Target, a phosphoesterase from a Deltaproteobacteria bacterium: MIIGIIADSHDNVPVVKKAIAFLNEKNVNMVIHAGDYVAPFTVRLFKEFNCPWIGVFGNNDGEKKGLTVVSENRIQEPPYELNLGGKSVYIAHDIFPEFPDGNVPGRDIIISGHSHNASVEKRGNQVYINPGELCGYVSGKCTIALLDTEKLEAEIVEIK
Starting binder, a 67-residue minibinder: SERRLEKQERAAAAQMALQRGTATDEQIREIKALTRELRREMPGKTSSDIQRLSFRVARRRARERNQ

Co-folded model of the target and the binder:
């Protein structure tokens, strides 16, 4: 399966629209948002995805009732876990509160955000993915990740 | 048709399973396939609007079968 991964969109509506168009054109199987949407009005844009999406709340997501209503229950409290392509997936906005050493044992794919630093790191049989910030406010780059669950590989893609 | 309604019922169940973290790959593909099919038939509506309409139809049909 091909999975689109985004995080830290922080109400950057123009870039969110570009990311949706890109992911729809790539025809990904599903989109995961690893948190920090911020406002419910920004989440309305995700109605345009041509695939299922789900996400988790981030530390800046204070309007949880509004986010829950607008997303139609697609945003979950972290951690959120599922299986994709026979791989176990762990999703949390920030992994360090539960795993202070940054190691999440017993899962194949670890997806997080929070740091605004895009990375793909193989650790033995695991892959750790941070898509970076979609908003671009901290790093100066707007990024997403594309995950291939069959290959257990991911790439960071800049949204220009 | 009955075939359309069966697809809608499966997609609604698949969306609930996805939200619970129990969806299979097949269920994820079923949500996407139905969304694409109905988007082609209802241009100008969002994927979420199409899914919401589909789930409403599925719930109504299920109530009718339980009478």
């Amino acid at each position: 399966m091909i999975i689109g991964i985004i995080a830290d969109s922080h109400d950057n509506v123009p870039v969110v629209k570009k990311a949706i168009a890109f992911l729809n054109e790539k025809n990904v199987n599903m989109v995961i948002h690893a948190g920090d949407y911020v406002a419910p009005f920004t989440v309305r844009l995700f109605k345009e995805f041509n695939c299922p999406w789900i996400g988790v709340f981030g530390n800046n997501d204070g309007e949880k009732k509004g986010l829950t209503v607008v997303s139609e229950n697609r945003i979950q409290e972290p951690p959120y876990e599922l299986n994709l392509g026979g791989k176990s997936v762990y999703i949390a906005h920030d992994i360090f509160p539960e795993f202070p050493d940054g190691n999440v044992p017993g899962r194949d794919i670890i997806i997080s955000g929070h740091s605004h630093n895009a990375s793909v790191e193989k650790r033995g049989n695991q892959v750790y993915i941070n898509p970076g910030e979609l908003c671009g406010y901290v790093s100066g780059k707007c990024t997403i990740a594309l995950l291939d669950t069959e290959k257990l590989e991911a790439e960071i893609v800049e949204i220009k | 048709s009955e075939r359309r309604l069966e697809k809608q019922e499966r997609a609604a169940a698949a969306q609930m399973a996805l939200q619970r973290g129990t969806a299979t790959d097949e269920q994820i593909r079923e949500i996407k396939a139905l969304t694409r099919e109905l988007r082609r038939e209802m241009p100008g509506k969002t994927s979420s609007d199409i899914q919401r309409l589909s789930f409403r139809v599925a719930r109504r049909r299920a109530r009718e079968r339980n009478q």

The site combines a nonpolar patch, including the target's Met1, Met30, Pro52 and Ile54, with a polar, charged rim that includes its Lys47, Glu48, Glu72, Asn73 and Arg74. The binder meets it with three helices. In helix 1, Leu18 lies against Met30 and Ile54. In helix 2, Ile28 and Ile31 cover nonpolar ground, Asp25 bonds to the backbone of Gly85, and Lys32 reaches Asn27. In helix 3, Ser48 and Arg52 both engage Glu72. Every structure and every binding outcome here is computed, not measured. Each step tests its edits on the working design, the best one so far.

Problem: Identify the predicted impact of S47E plus Q51R, both in helix 3, on the binding strength of this binder.

Solution: Predicted binding strength decreases, so the working design stays as it is. Residue 47 keeps its backbone bond to the target's Lys47, but the side-chain bond from Ser47 to the backbone of Phe49 is gone. Gln51 gives up a hydrogen bond to Arg74; Arg51 gains a salt bridge with Glu72 but sits near Arg74, a like charge. With gains and losses mixed, the contacts don't settle the cause.

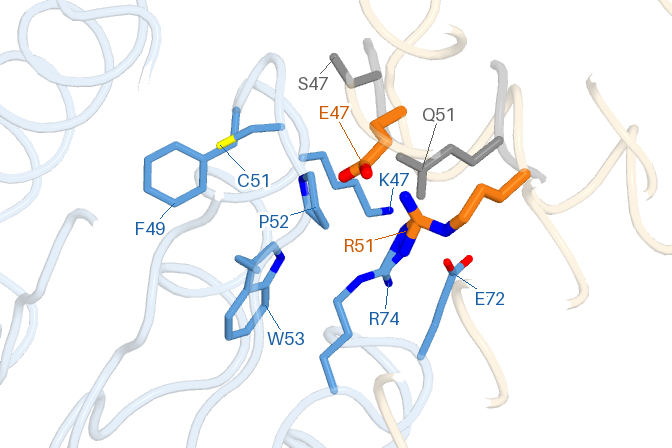
Close-up of S47E and Q51R, with the old side chains gray, the new ones orange and the target's Lys47, Phe49, Cys51, Pro52, Trp53, Glu72 and Arg74 blue. The close-ups each come from a single predicted structure, whose polar contacts are dashed; the description keeps to bonds found in a majority of the models.

Problem: Is R36A in helix 2, together with S47E in helix 3, a predicted upgrade over the working design?

Solution: Yes, it's a predicted upgrade, and both edits are carried forward. Arg36 only grazed the target's Asn50, and Ala36 touches nothing steadily. Glu47 gives up Ser47's bonds to Lys47 and Phe49 but forms a salt bridge with Arg74. That pairing of opposite charges may account for the gain, though the edits aren't separated.

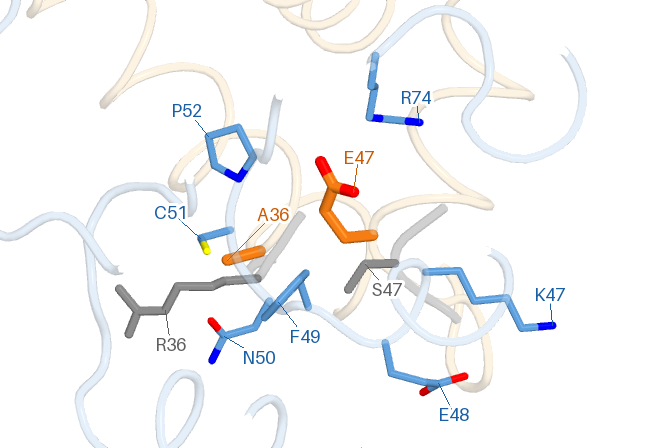
Close-up of S47E and R36A, with the target's Lys47, Glu48, Phe49, Asn50, Cys51, Pro52 and Arg74.

Problem: Describe the predicted binding consequence of G21A, in the loop after helix 1, with I28L in helix 2.

Solution: Decline, and a large one by prediction; neither edit is kept. Gly21 offered a backbone hydrogen bond to the target's Tyr80, and Ile28 lay against Met1 and Met30. The variant's modelled pose is too uncertain to read contacts from, so the cause stays open.

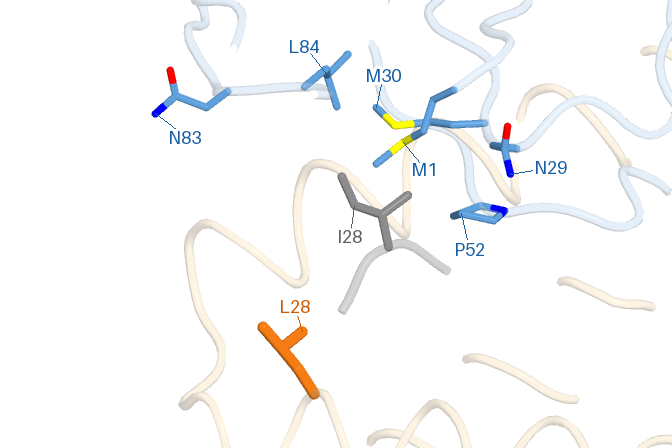
Close-up of I28L, the variant laid onto the earlier design's pose, with the target's Met1, Asn29, Met30, Pro52, Asn83 and Leu84.

Problem: Is the variant with I31Y in helix 2 and E47D in helix 3 a weaker or stronger partner for the target?

Solution: Much weaker, by prediction, and the working design stands. Tyr31 still covers Pro52 and even adds a hydrogen bond to Arg74. Asp47, however, loses the salt bridge with Arg74 and makes only loose contacts. Asp is one carbon shorter than Glu, which probably leaves its charge short of Arg74. Lys32 also loses its bond to the backbone of Asn27, while Gln19 gains one to that of Glu72.

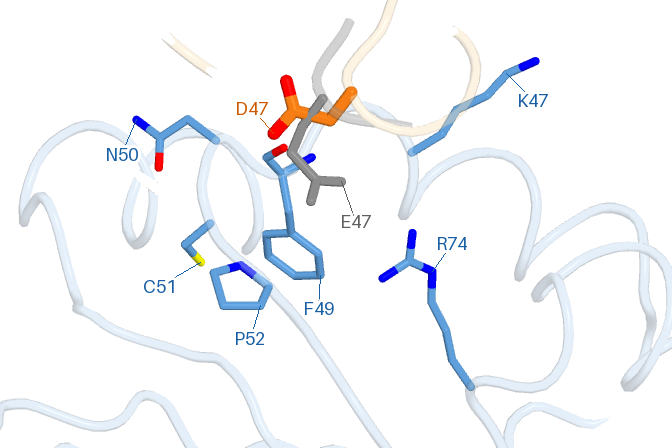
Close-up of E47D, with the target's Lys47, Phe49, Asn50, Cys51, Pro52 and Arg74.

Problem: Identify the predicted impact of E47D and S48D, neighbors in helix 3, on binding strength.

Solution: Predicted binding strength decreases, and the edits are dropped. Asp47 again lacks the salt bridge with Arg74 and now lies near the target's Glu48, a like charge that probably hurts. Ser48 rested against Lys47; Asp48 holds no steady contact. New packing by Lys32 on Val28 and Asn29, and by Thr35 on Asn50, doesn't make up for it.

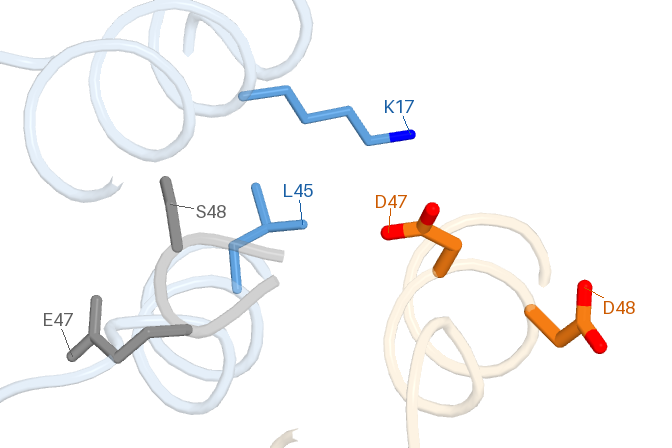
Close-up of E47D and S48D, the old binder laid onto the new pose, with the target's Lys17 and Leu45.

Problem: Is Q19E in helix 1, paired with S48A in helix 3, a predicted upgrade over the working design?

Solution: No, it's a predicted downgrade, and the working design is unchanged. Gln19 lay along Arg74; Glu19 instead bonds to Asn73. Ala48 still rests on Lys47. Gly21 loses its backbone bond to Tyr80, while Lys32, Thr35 and Arg39 gain packing around Asn29 and Asn50. Losing the contact with Arg74 may be part of the cost, but the pair leaves that unproven.

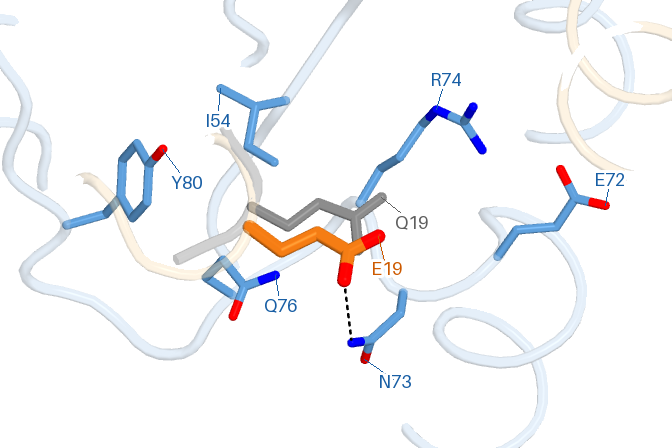
Close-up of Q19E, with the target's Ile54, Glu72, Asn73, Arg74, Gln76 and Tyr80.

Problem: Describe the predicted binding consequence of T22E, in the loop after helix 1, with T35V in helix 2.

Solution: Improvement, by prediction, and both edits join the working design. Neither position holds the target steadily before or after the change. The one contact gained is Thr46 resting against Lys47, which is too little to explain the result.

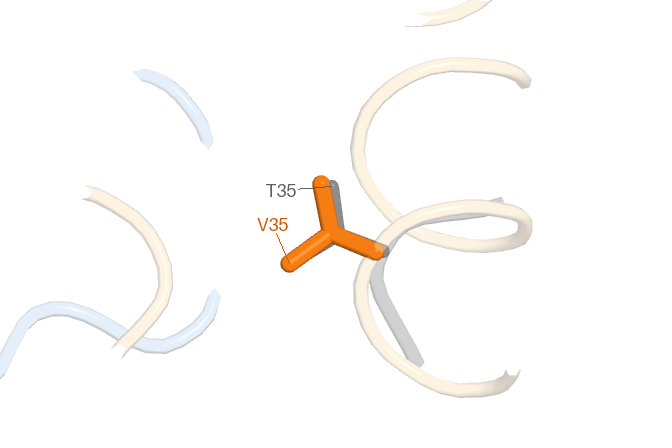
Close-up of T35V, with no target residue close enough to be drawn.

Problem: Is the variant with A12V and Q19E, both in helix 1, a weaker or stronger partner?

Solution: Much weaker, by prediction, so neither edit is kept. Residue 12 has no steady contact as Ala or as Val. Glu19 trades Gln19's packing on Arg74 for glancing contacts with Ile54, Glu72, Asn73, Gln76 and Tyr80. A negative charge near Glu72 is a likely drawback.

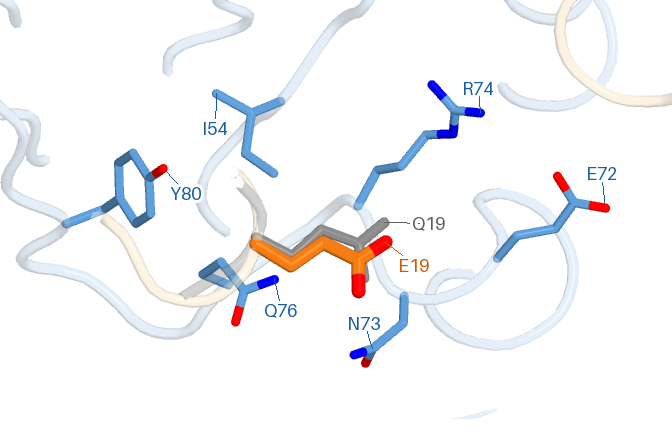
Close-up of Q19E from the pair with A12V, with the target's Ile54, Glu72, Asn73, Arg74, Gln76 and Tyr80.

Problem: Identify the predicted impact of Q19E in helix 1 and Q51R in helix 3 on binding strength.

Solution: Predicted binding strength decreases, and the working design holds. Glu19 again has only glancing contacts. Arg51 gains a hydrogen bond to the backbone of Glu72, though it sits near Arg74, and Arg39 gains one to the backbone of Glu48. Ser48 loses its bond to Glu72. Since Arg51 makes new contacts, Glu19 is the likelier weak point, but this is only an inference.

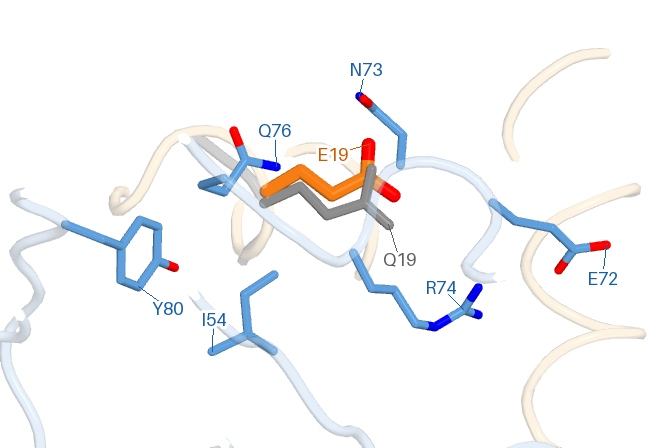
Close-up of Q19E from the pair with Q51R, with the target's Ile54, Glu72, Asn73, Arg74, Gln76 and Tyr80.

Problem: Is Q19I in helix 1, with I31L in helix 2, a predicted upgrade over the working design?

Solution: No, it's a large predicted downgrade, and both edits are set aside. Ile19 shifts from Arg74 to Asn73, and Leu31 covers Pro52 just as Ile31 did. A side chain that can't hydrogen-bond probably suits this polar spot poorly, though that alone hardly explains so large a drop.

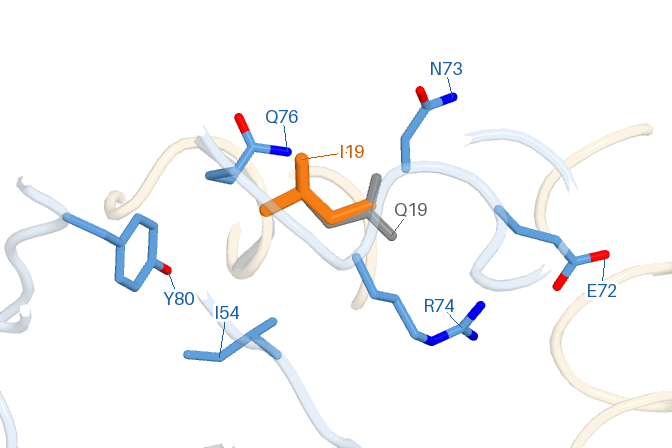
Close-up of Q19I, with the target's Ile54, Glu72, Asn73, Arg74, Gln76 and Tyr80.

Problem: Describe the predicted binding consequence of L18F in helix 1 with E47N in helix 3.

Solution: Decline, again large by prediction, and the working design stays. Leu18 filled the space by Met30 and Ile54, with a backbone bond to Tyr80, and Glu47 held Arg74 by a salt bridge. Asn47 has no charge to do that. The modelled pose is unreliable, so what Phe18 does can't be said.

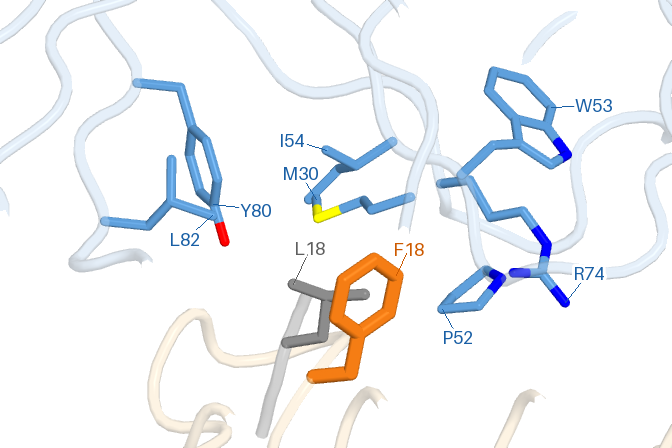
Close-up of L18F, with the target's Met30, Pro52, Trp53, Ile54, Arg74, Tyr80 and Leu82.

Problem: Is the variant with D25N in helix 2 and R52K in helix 3 a weaker or stronger partner?

Solution: Much weaker, by prediction, and neither edit is carried forward. Yet Asn25 keeps the contact with Met1 and the bond to the backbone of Gly85, and Lys52 keeps the salt bridge with Glu72. Only Thr46's packing on Lys47 disappears. The contacts don't explain the drop.

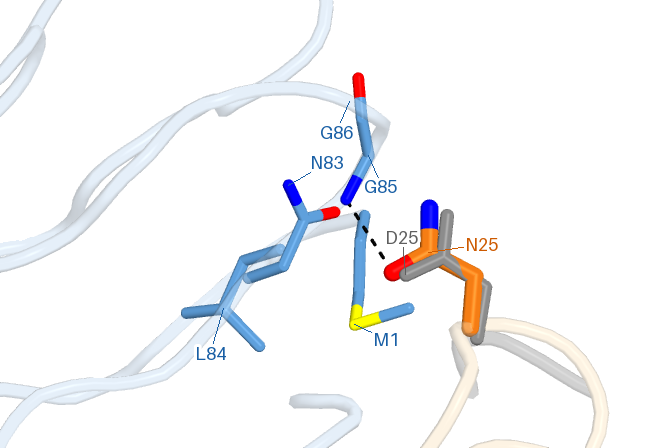
Close-up of D25N, with the target's Met1, Asn83, Leu84, Gly85 and Gly86.

Problem: Identify the predicted impact of L18E in helix 1 and D25H in helix 2 on binding strength.

Solution: Predicted binding strength decreases greatly, and the working design is kept. Glu18 puts a charge where Leu18 met nonpolar Met30 and Ile54, a likely mismatch. His25 replaces the Asp that bonded to Gly85's backbone. No dependable pose emerges, so the new contacts are unknown.

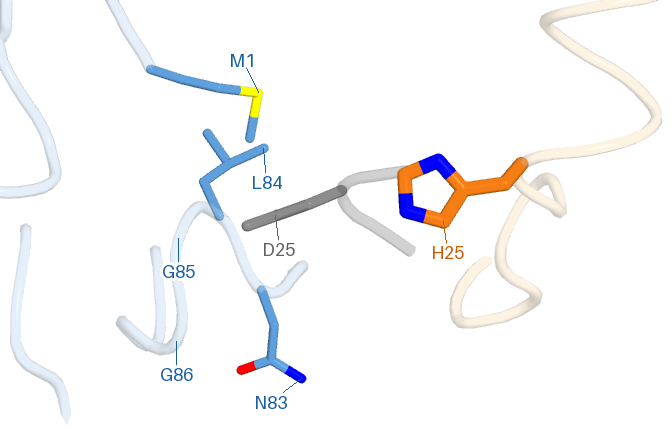
Close-up of D25H, the variant laid onto the earlier design's pose, with the target's Met1, Asn83, Leu84, Gly85 and Gly86.

Problem: Is Q19M in helix 1, with R29G in helix 2, a predicted upgrade over the working design?

Solution: No, it's a large predicted downgrade, and both edits are dropped. Met19 moves from Arg74 to Asn73. Arg29 covered Met1, while Gly29, with no side chain, leaves it bare. That lost cover probably contributes, but the two edits can't be told apart.

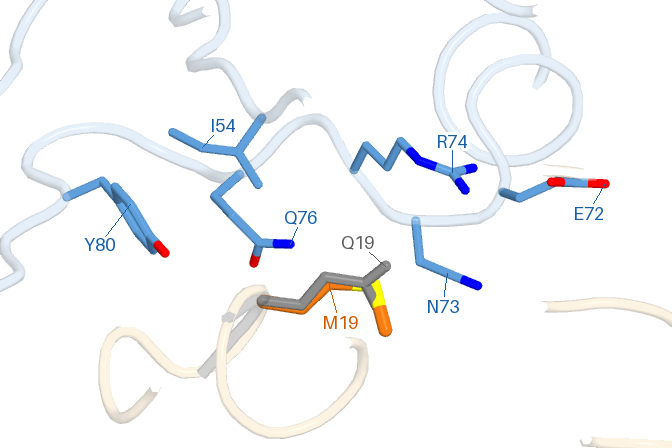
Close-up of Q19M, with the target's Ile54, Glu72, Asn73, Arg74, Gln76 and Tyr80.

Problem: Describe the predicted binding consequence of Q15W in helix 1 with Q51R in helix 3.

Solution: Improvement, by prediction, and both edits enter the working design. Trp15, like Gln15, only skims the target, near Pro52 and Arg74. Gln51 had a faint contact with Arg74; Arg51 lies against it despite the like charge and bonds to the backbone of Glu72. That new bond may help, but Trp15's share is unknown.

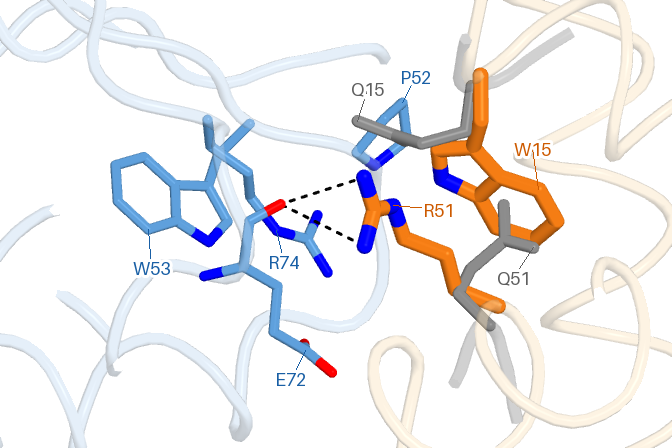
Close-up of Q51R and Q15W, with the target's Pro52, Trp53, Glu72 and Arg74.

Problem: Is the variant with E47D and R52N, both in helix 3, a weaker or stronger partner?

Solution: Much weaker, by prediction, and the working design stands. Asp47 loses both the salt bridge with Arg74 and the packing on Cys51. Asn52 still bonds to Glu72 but, being uncharged, can't form Arg52's salt bridge. Contacts by Gln19, Lys32 and Arg51 vanish too. Two lost charge pairs probably explain much of the drop.

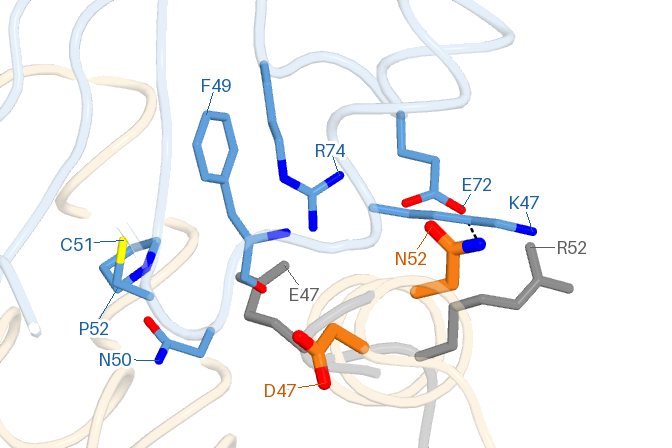
Close-up of E47D and R52N, with the target's Lys47, Phe49, Asn50, Cys51, Pro52, Glu72 and Arg74.

Problem: Identify the predicted impact of R51E and R52S, side by side in helix 3, on binding strength.

Solution: Predicted binding strength decreases greatly, and neither edit is kept. Glu51 gains a salt bridge with Arg74 but sits near Glu72, a like charge. Ser52 keeps only a hydrogen bond to Glu72. Gln19 and Gly21 gain bonds to Glu72's backbone and to Tyr80, yet the design still falls. Removing both positive charges beside Glu72 is the likely cost.

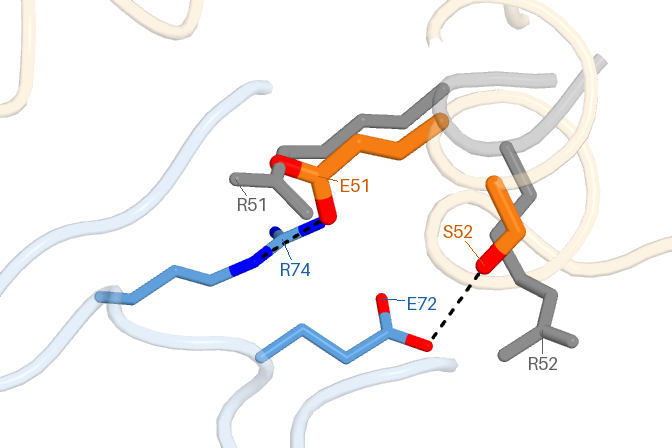
Close-up of R51E and R52S, with the target's Glu72 and Arg74.

The overall best is the working design carrying R36A, S47E, T22E, T35V, Q15W and Q51R, predicted to bind far better than the start: SERRLEKQERAAAAWMALQRGEATDEQIREIKALVAELRREMPGKTESDIRRLSFRVARRRARERNQ

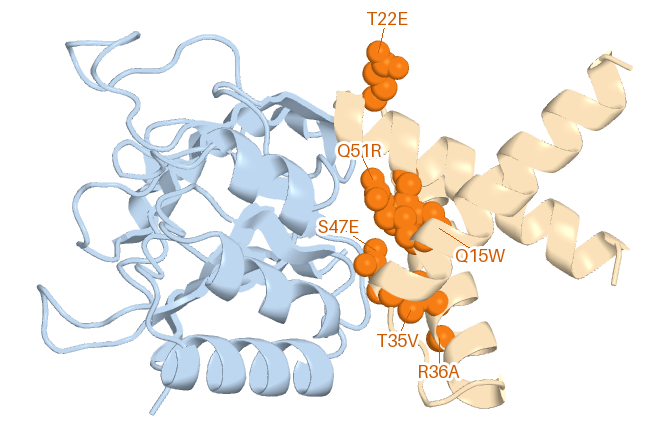
The whole final complex, target pale blue and binder pale orange, with the side chains that differ from the start as orange spheres.

What does this target want from a binder? The predictions favor nonpolar side chains at 18, 28 and 31, facing Met1, Met30, Pro52 and Ile54. Shape may matter as well, since variants with Phe18, Leu28 or Leu31 also fell. They favor Asp25 near Gly85, Arg29 over Met1 and Lys32 reaching Asn27 and Asn50. On the rim, they favor Glu47 for Arg74, with Asp too short in every pairing tried, and Arg52 for Glu72. Ser48 and Gln19 are best left alone: each replacement tried came with a loss. Arg51 looks useful beside Glu47, but it lost in two pairings and won in one, so its value depends on context. Avoid a negative charge near Glu48 or Glu72, and a charge against the nonpolar patch. Nearly all of this comes from paired edits, so each lesson about a single position remains tentative.